The target is a zinc finger CGNR domain-containing protein from Actinomycetes, and the sequence shown may be just one domain of it. The binding site is a largely helical surface with adjoining loops, mixing charged side chains with aromatic and other nonpolar ones.

Target sequence: MSFIFVSGNLALDFMGTLKWRRTEPEELLVTPADLGRWAVEAGVMSEEPVVDAADLWRMRALREAVYRLVTTAMDGRPWPDDDLRVVNEQAAGAPPRMRLTPAGLVRSGDAGAVASSVARSAAELLSELGELRIRECALEECTRIFIDRSRGGNRQWCGMEECGNRVKVANYRSRRNKAATSTVRAHP

The binder is a 66-residue minibinder with two helices.

Starting design: NSDGEDRRWERDYEEFQRLQRQLIILERKIVRLIEQKNEEGAARIYRKYLRIQRKLQRIARRLRRQ

Folding the sequences together gives this model.
Amino acid sequence: MSFIFVSGNLALDFMGTLKWRRTEPEELLVTPADLGRWAVEAGVMSEEPVVDAADLWRMRALREAVYRLVTTAMDGRPWPDDDLRVVNEQAAGAPPRMRLTPAGLVRSGDAGAVASSVARSAAELLSELGELRIRECALEECTRIFIDRSRGGNRQWCGMEECGNRVKVANYRSRRNKAATSTVRAHP
Amino acid sequence: NSDGEDRRWERDYEEFQRLQRQLIILERKIVRLIEQKNEEGAARIYRKYLRIQRKLQRIARRLRRQ
């Protein structure tokens, strides 16, 4: 199973590792190795860091703190102090070490460096929310949040093909259902 | 807005805040259980966590409709 990177921001992509939050939530970071693999696929690390169970659960807690901060801000409400503290604590940690090589940039570190990278991305995002077009996917069960950088400000879904297809199908059925409702009422 | 709708919104918002605090507490409990090497206990609490997360999401949607 591959992770999905469609939200346009590292912290938002990290939040997407818990899918379908409104219906049957699906955890994509099931094992510590999943978090290590995510860090590489996300471009945070060049090689999988060693991750233990405590690292995994602390990262899941960070993910949920970021999610609550983002959604609370989108709803125009004040940030919970506990979640702000979690993000600030992790953002203060050492980021991945970088080494430039002829083959490219090598990023290394431990689980704490992954947490620092995500938390720093979250802090920057949260400081800029008023300047960004942050949206929830139009497919209500999806719950993925993304930055709409489209020129017209009209991106409706998170970029997952499944969500785009379901939104288009729902719109088509809504138009047909209005016509079908007239027919159904004619046959009481 | 009617008084009945305002009172319902206020009850939903209080429930939202209560559940949010509960999620934060459960997150801490899960980490503690893992540090104590109690992975089965952590997994059981996480299942409860996901149920509460779902309930919170539904309440949040109702609050947005107002």

All structures and outcomes here come from computation, and none is a laboratory measurement. Each design makes one replacement in the running best, which at first is the starting design, and is compared with it.

What does I30M, in the binder's first helix, do to predicted binding?

Result: It is predicted to be harmful. Isoleucine and methionine both rest against the target's W57, and binder R54 gains contact with target P25. The contacts do not explain the loss, though a branched, less flexible side chain may suit the tryptophan ring better. The starting design remains the running best.

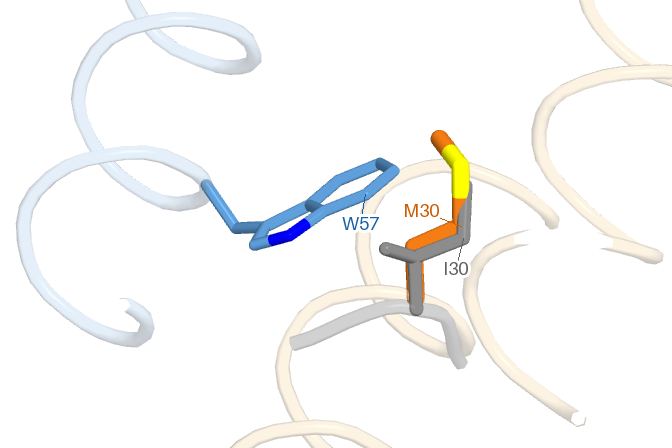
Close-up of I30M with target W57, showing the old side chain in gray, the new one in orange and target residues in blue. The close-ups each come from a single predicted structure, whose polar contacts are dashed; the text goes by what most predictions agree on, which may be fewer bonds.

How does W9Y, near the start of the first helix, compare?

Result: This replacement is predicted to be helpful. The tryptophan has no steady contact with the target, whereas the tyrosine forms a hydrogen bond with target R77. Its hydroxyl probably offers the arginine a partner that tryptophan cannot. W9Y is carried forward into the running best.

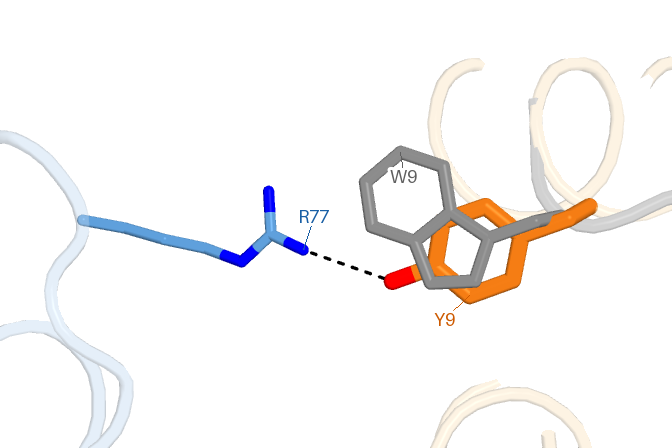
The W9Y replacement, shown with target R77.

What happens with Q20D, midway along the first helix?

Result: The design is predicted to be very harmful to binding. Glutamine lies against target R68, but with aspartate the binder cannot be placed with confidence, so there are no reliable new contacts to read. A short, negatively charged side chain may be hard to accommodate here, even with an arginine nearby. Q20 is kept.

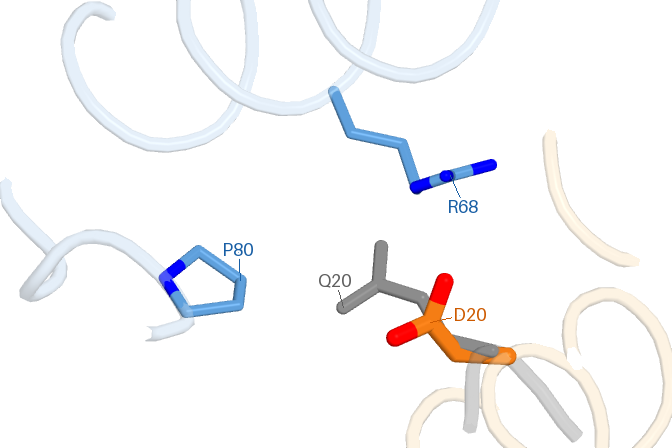
Position 20 in the Q20D design, with target R68 and P80.

What follows from I24L, which exchanges one isomer for another in the first helix?

Result: The exchange is predicted to be harmful. Isoleucine sits against target R68, D82 and D83, while leucine only grazes R68 and D83. Binder Y46 gains contacts with target E27, R60 and R63, but binder V31 leaves target W57. Shape appears to matter at position 24, since the two side chains are the same size. Isoleucine stays.

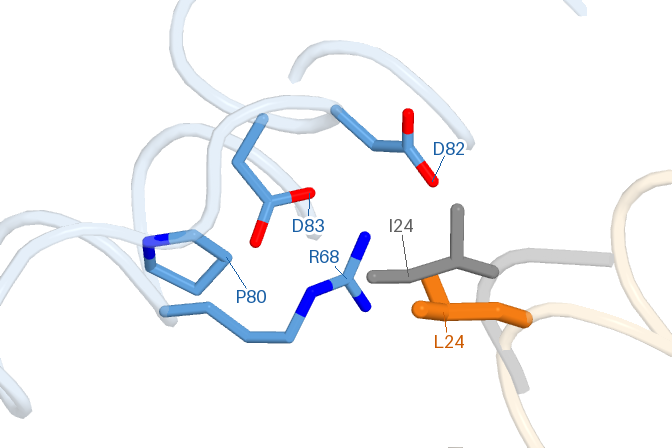
I24L beside target R68, P80, D82 and D83.

In the binder's second helix, what is the effect of Y49L?

Result: Y49L is predicted to be harmful. Tyrosine brushes target E64, and leucine has no steady partner. Binder A42 and Y46 gain contacts, but binder V31 leaves target W57 and R58, binder I34 leaves target A53, and binder E27 comes near the like-charged target D83. The tyrosine may help set how the helices sit on the target. It is retained.

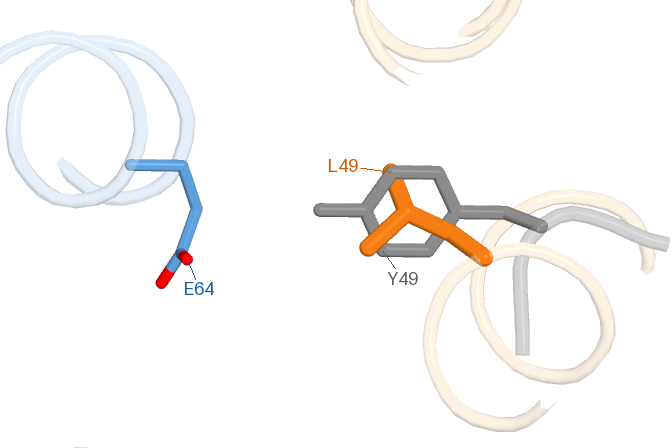
Close-up of Y49L with target E64.

How does the design fare with Y46W, a larger ring in the second helix?

Result: The larger ring is predicted to be harmless, with no clear gain. Tyrosine contacts target W57, and tryptophan also reaches target L18 and E64. Binder Y49 gains hydrogen bonds to target E64 and R68, while binder V31 and I34 lose the same contacts as in the previous design. Gains and losses may cancel, and the running best is unchanged.

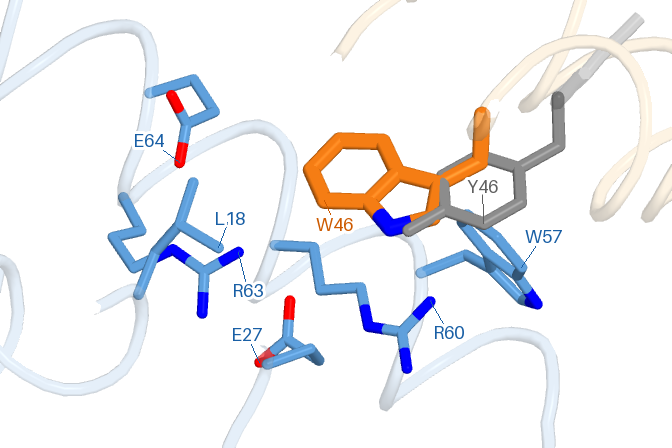
Y46W among target L18, E27, W57, R60, R63 and E64.

What comes of Y13E, which puts an acid into the first helix?

Result: The acid is predicted to be helpful. Tyrosine simply leans on target R77, whereas glutamate forms a salt bridge with it. Binder F16 now meets R77 too, although binder Y9 loses its hydrogen bond there. Pairing opposite charges seems to be the better way to engage this arginine. Y13E joins W9Y in the running best.

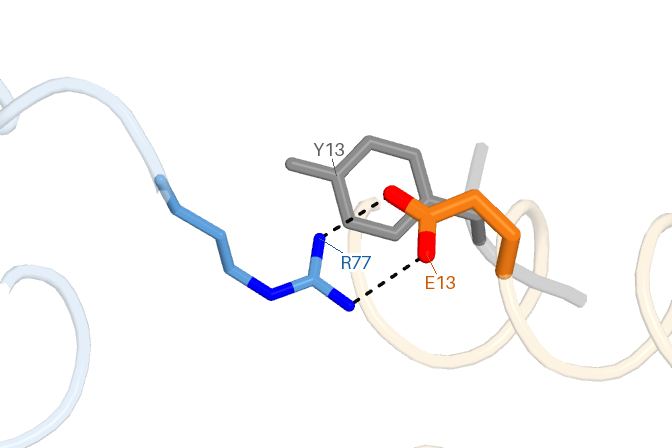
The Y13E replacement, with target R77.

What does F16Y, about a turn further along, change?

Result: Little, as it is predicted to be harmless. Either ring lies against target R77, and the added hydroxyl finds no new partner. The ring itself probably supplies what this position contributes. The running best keeps F16.

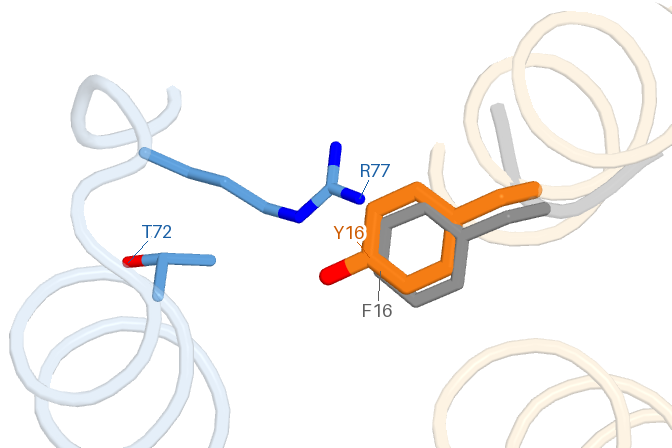
F16Y next to target T72 and R77.

Near the end of the second helix, what does L63H do?

Result: This design is predicted to be harmful to binding. Leucine makes light contact with target R77, and histidine makes no steady contact at all. Binder R65 also loses its salt bridge with target E140, and binder R54 leaves target P25. Leucine favors helices more than histidine does, so it may hold this end of the binder in place. L63 stays.

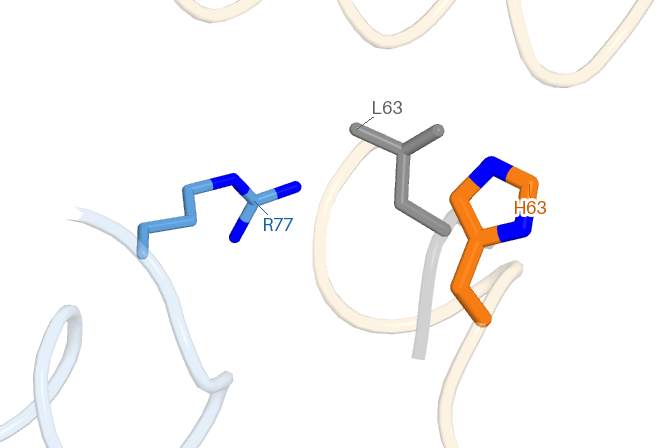
Close-up of L63H with target R77.

What is the outcome of R58F, also in the binder's second helix?

Result: Phenylalanine here is predicted to be harmful. The binder's arginine donates a hydrogen bond to the backbone of target R22, which phenylalanine cannot do, and the ring finds no steady contact instead. Binder Y46 also parts from target E27, and binder Y49 from target E64. This target loop seems to prefer a long, polar neighbor, and the arginine is kept.

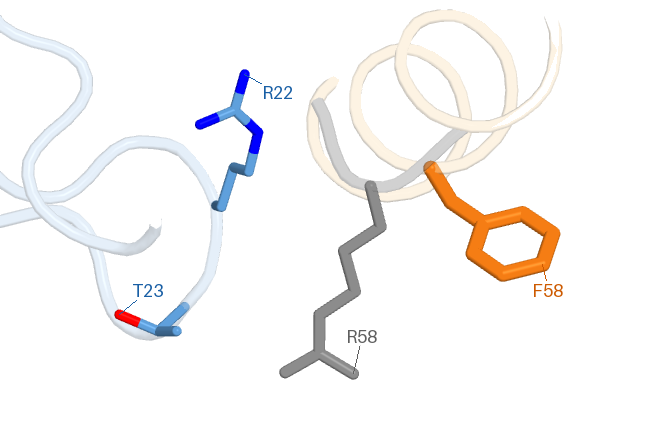
Binder replacement R58F, with target R22 and T23.

Back in the first helix, how does I24V perform?

Result: It is predicted to be harmful. In the running best, isoleucine rests on target R68, which the shorter valine only skims. Taken with the leucine design, this suggests that the position needs both the length and the branching pattern of isoleucine. I24 is again retained.

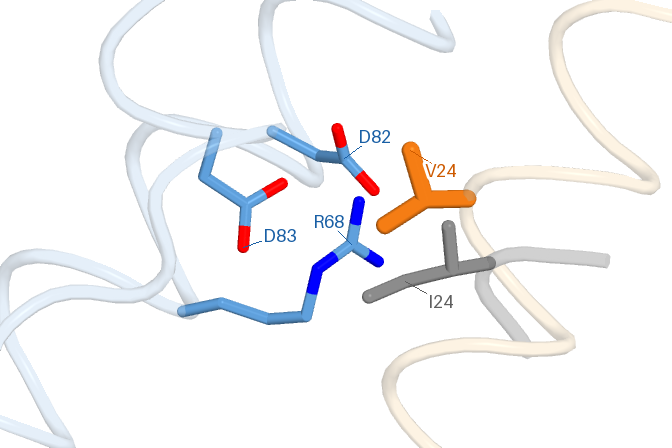
I24V with target R68, D82 and D83.

What does Q20A, which trims a first-helix side chain to a methyl group, bring about?

Result: The trimming is predicted to be helpful. Glutamine lies against target R68, whereas alanine meets target P80. Binder E13 gains contact with target P78, binder F16 with target T72, and binder Q17 forms a hydrogen bond to the P78 backbone. In exchange, binder I24 and E27 let go of target R68, and binder R28 loses its salt bridge with target D82.

A small, nonpolar side chain probably lets the helix settle against the proline-containing loop. That would also fit the aspartate design, since a charge would be costly in such close quarters. Q20A is carried forward.

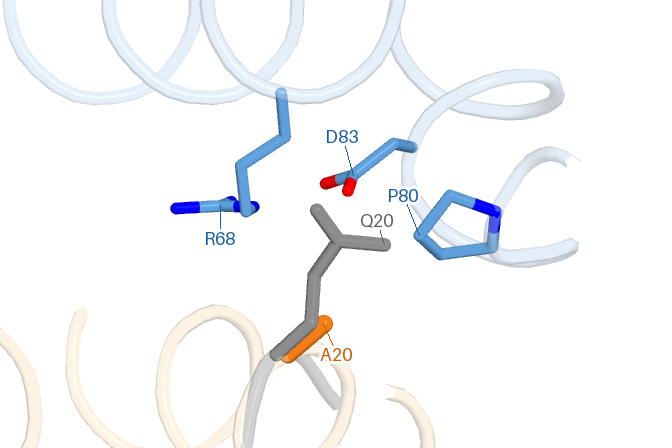
Q20A with target R68, P80 and D83, with the old binder laid onto the new pose.

What happens when Y46H puts a smaller ring into the second helix?

Result: The smaller ring is predicted to be harmless. Histidine contacts target W57 just as tyrosine does, and binder Q57 gains a hydrogen bond to the backbone of target R21. Since tryptophan is tolerated too, the position appears to accept aromatic rings of several sizes. Y46 remains in the running best.

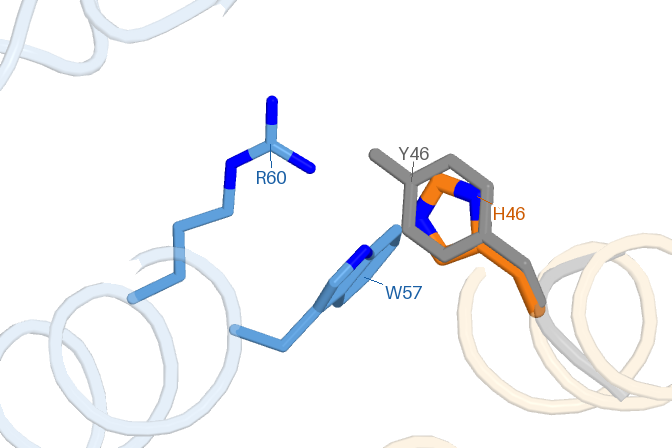
Y46H alongside target W57 and R60.

What is the effect of R21Q, which removes a charge from the binder's first helix?

Result: Losing the charge is predicted to be harmless, though it brings no benefit. The arginine's salt bridge with target D82 becomes a hydrogen bond from glutamine. A neutral polar partner may be enough for this aspartate. The replacement is not adopted.

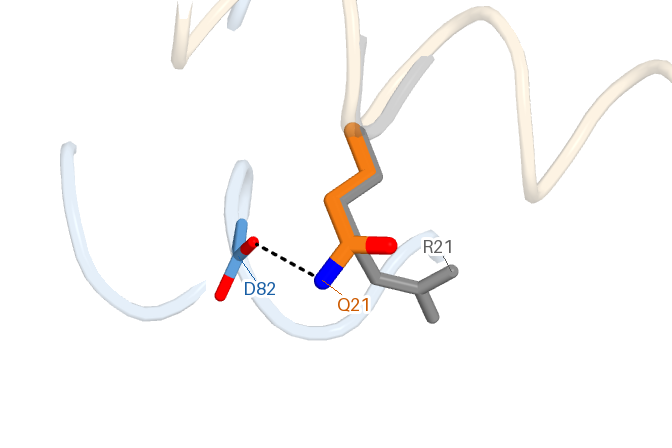
Binder replacement R21Q, with target D82.

How does Q57Y, in the second helix, turn out?

Result: Q57Y is predicted to be harmless, leaving binding about where it was. Glutamine has only glancing contact with target R21, R22 and Y67. Tyrosine lies more fully against them and forms a hydrogen bond to that R21, while binder E27 regains its salt bridge with target R68. The contacts do not explain why this gives no advantage. Q57 is kept.

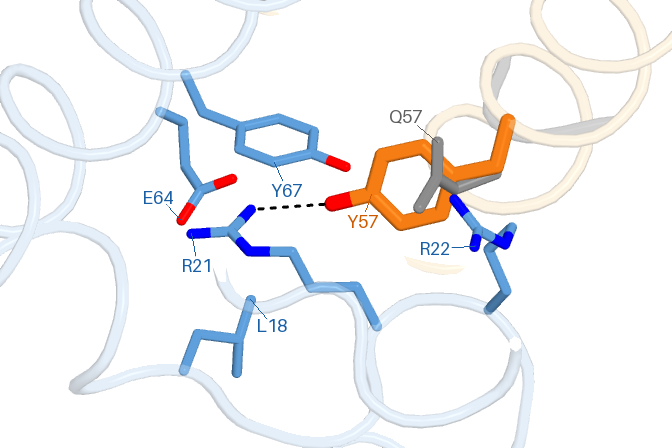
Q57Y among target L18, R21, R22, E64 and Y67.

What does R65K, at the tip of the second helix, do?

Result: It is predicted to be harmless. Arginine forms a salt bridge with target E140, while lysine has no steady contact. The bridge may add little because the end of a helix tends to be mobile and exposed to water. The running best does not change.

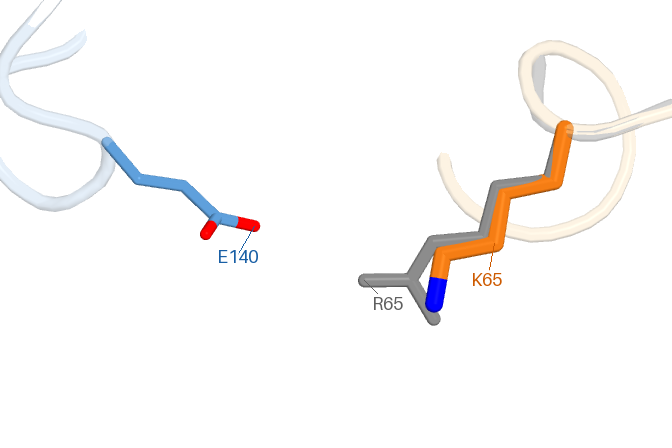
Close-up of R65K with target E140.

The best design overall carries W9Y, Y13E and Q20A. It is predicted to bind far better than the starting design, and its interface is modelled with confidence.

Final design: NSDGEDRRYERDEEEFQRLARQLIILERKIVRLIEQKNEEGAARIYRKYLRIQRKLQRIARRLRRQ

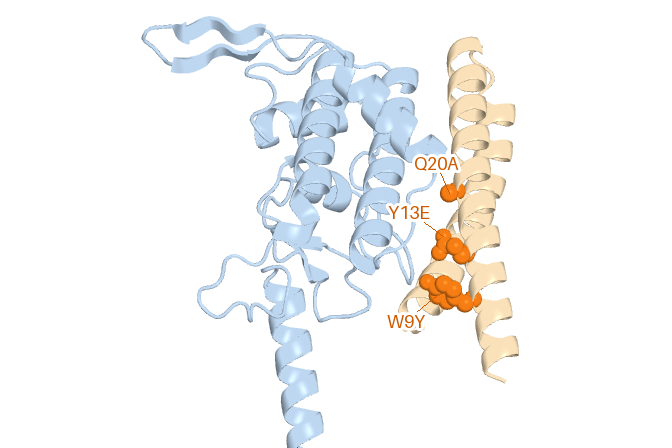
The whole final complex, with the target in pale blue, the binder in pale orange and side chains that differ from the start as orange spheres.

For this target, the predictions favor a first helix fitted closely to the loop from target R77 to P80. That means an acid at binder position 13 to pair with R77, an aromatic ring at 16 and a small, nonpolar residue at 20 against P80. Tyrosine is preferred to tryptophan at binder position 9, although its hydrogen bond does not persist. Further along, isoleucine suits binder positions 24 and 30. Binder I30, V31, I34 and an aromatic ring at 46 surround target W57.

On the second helix, the predictions favor keeping binder Y49, R58 and L63. Binder R61 and R64 pair with the target's acidic D75, E136 and E140, though neither is tested by replacement. Binder positions 21, 57 and 65 tolerate the alternatives tried, so extra contacts there need not improve predicted binding. The binder residues to avoid are leucine or valine at 24, methionine at 30, leucine at 49, phenylalanine at 58, histidine at 63 and, above all, aspartate at 20.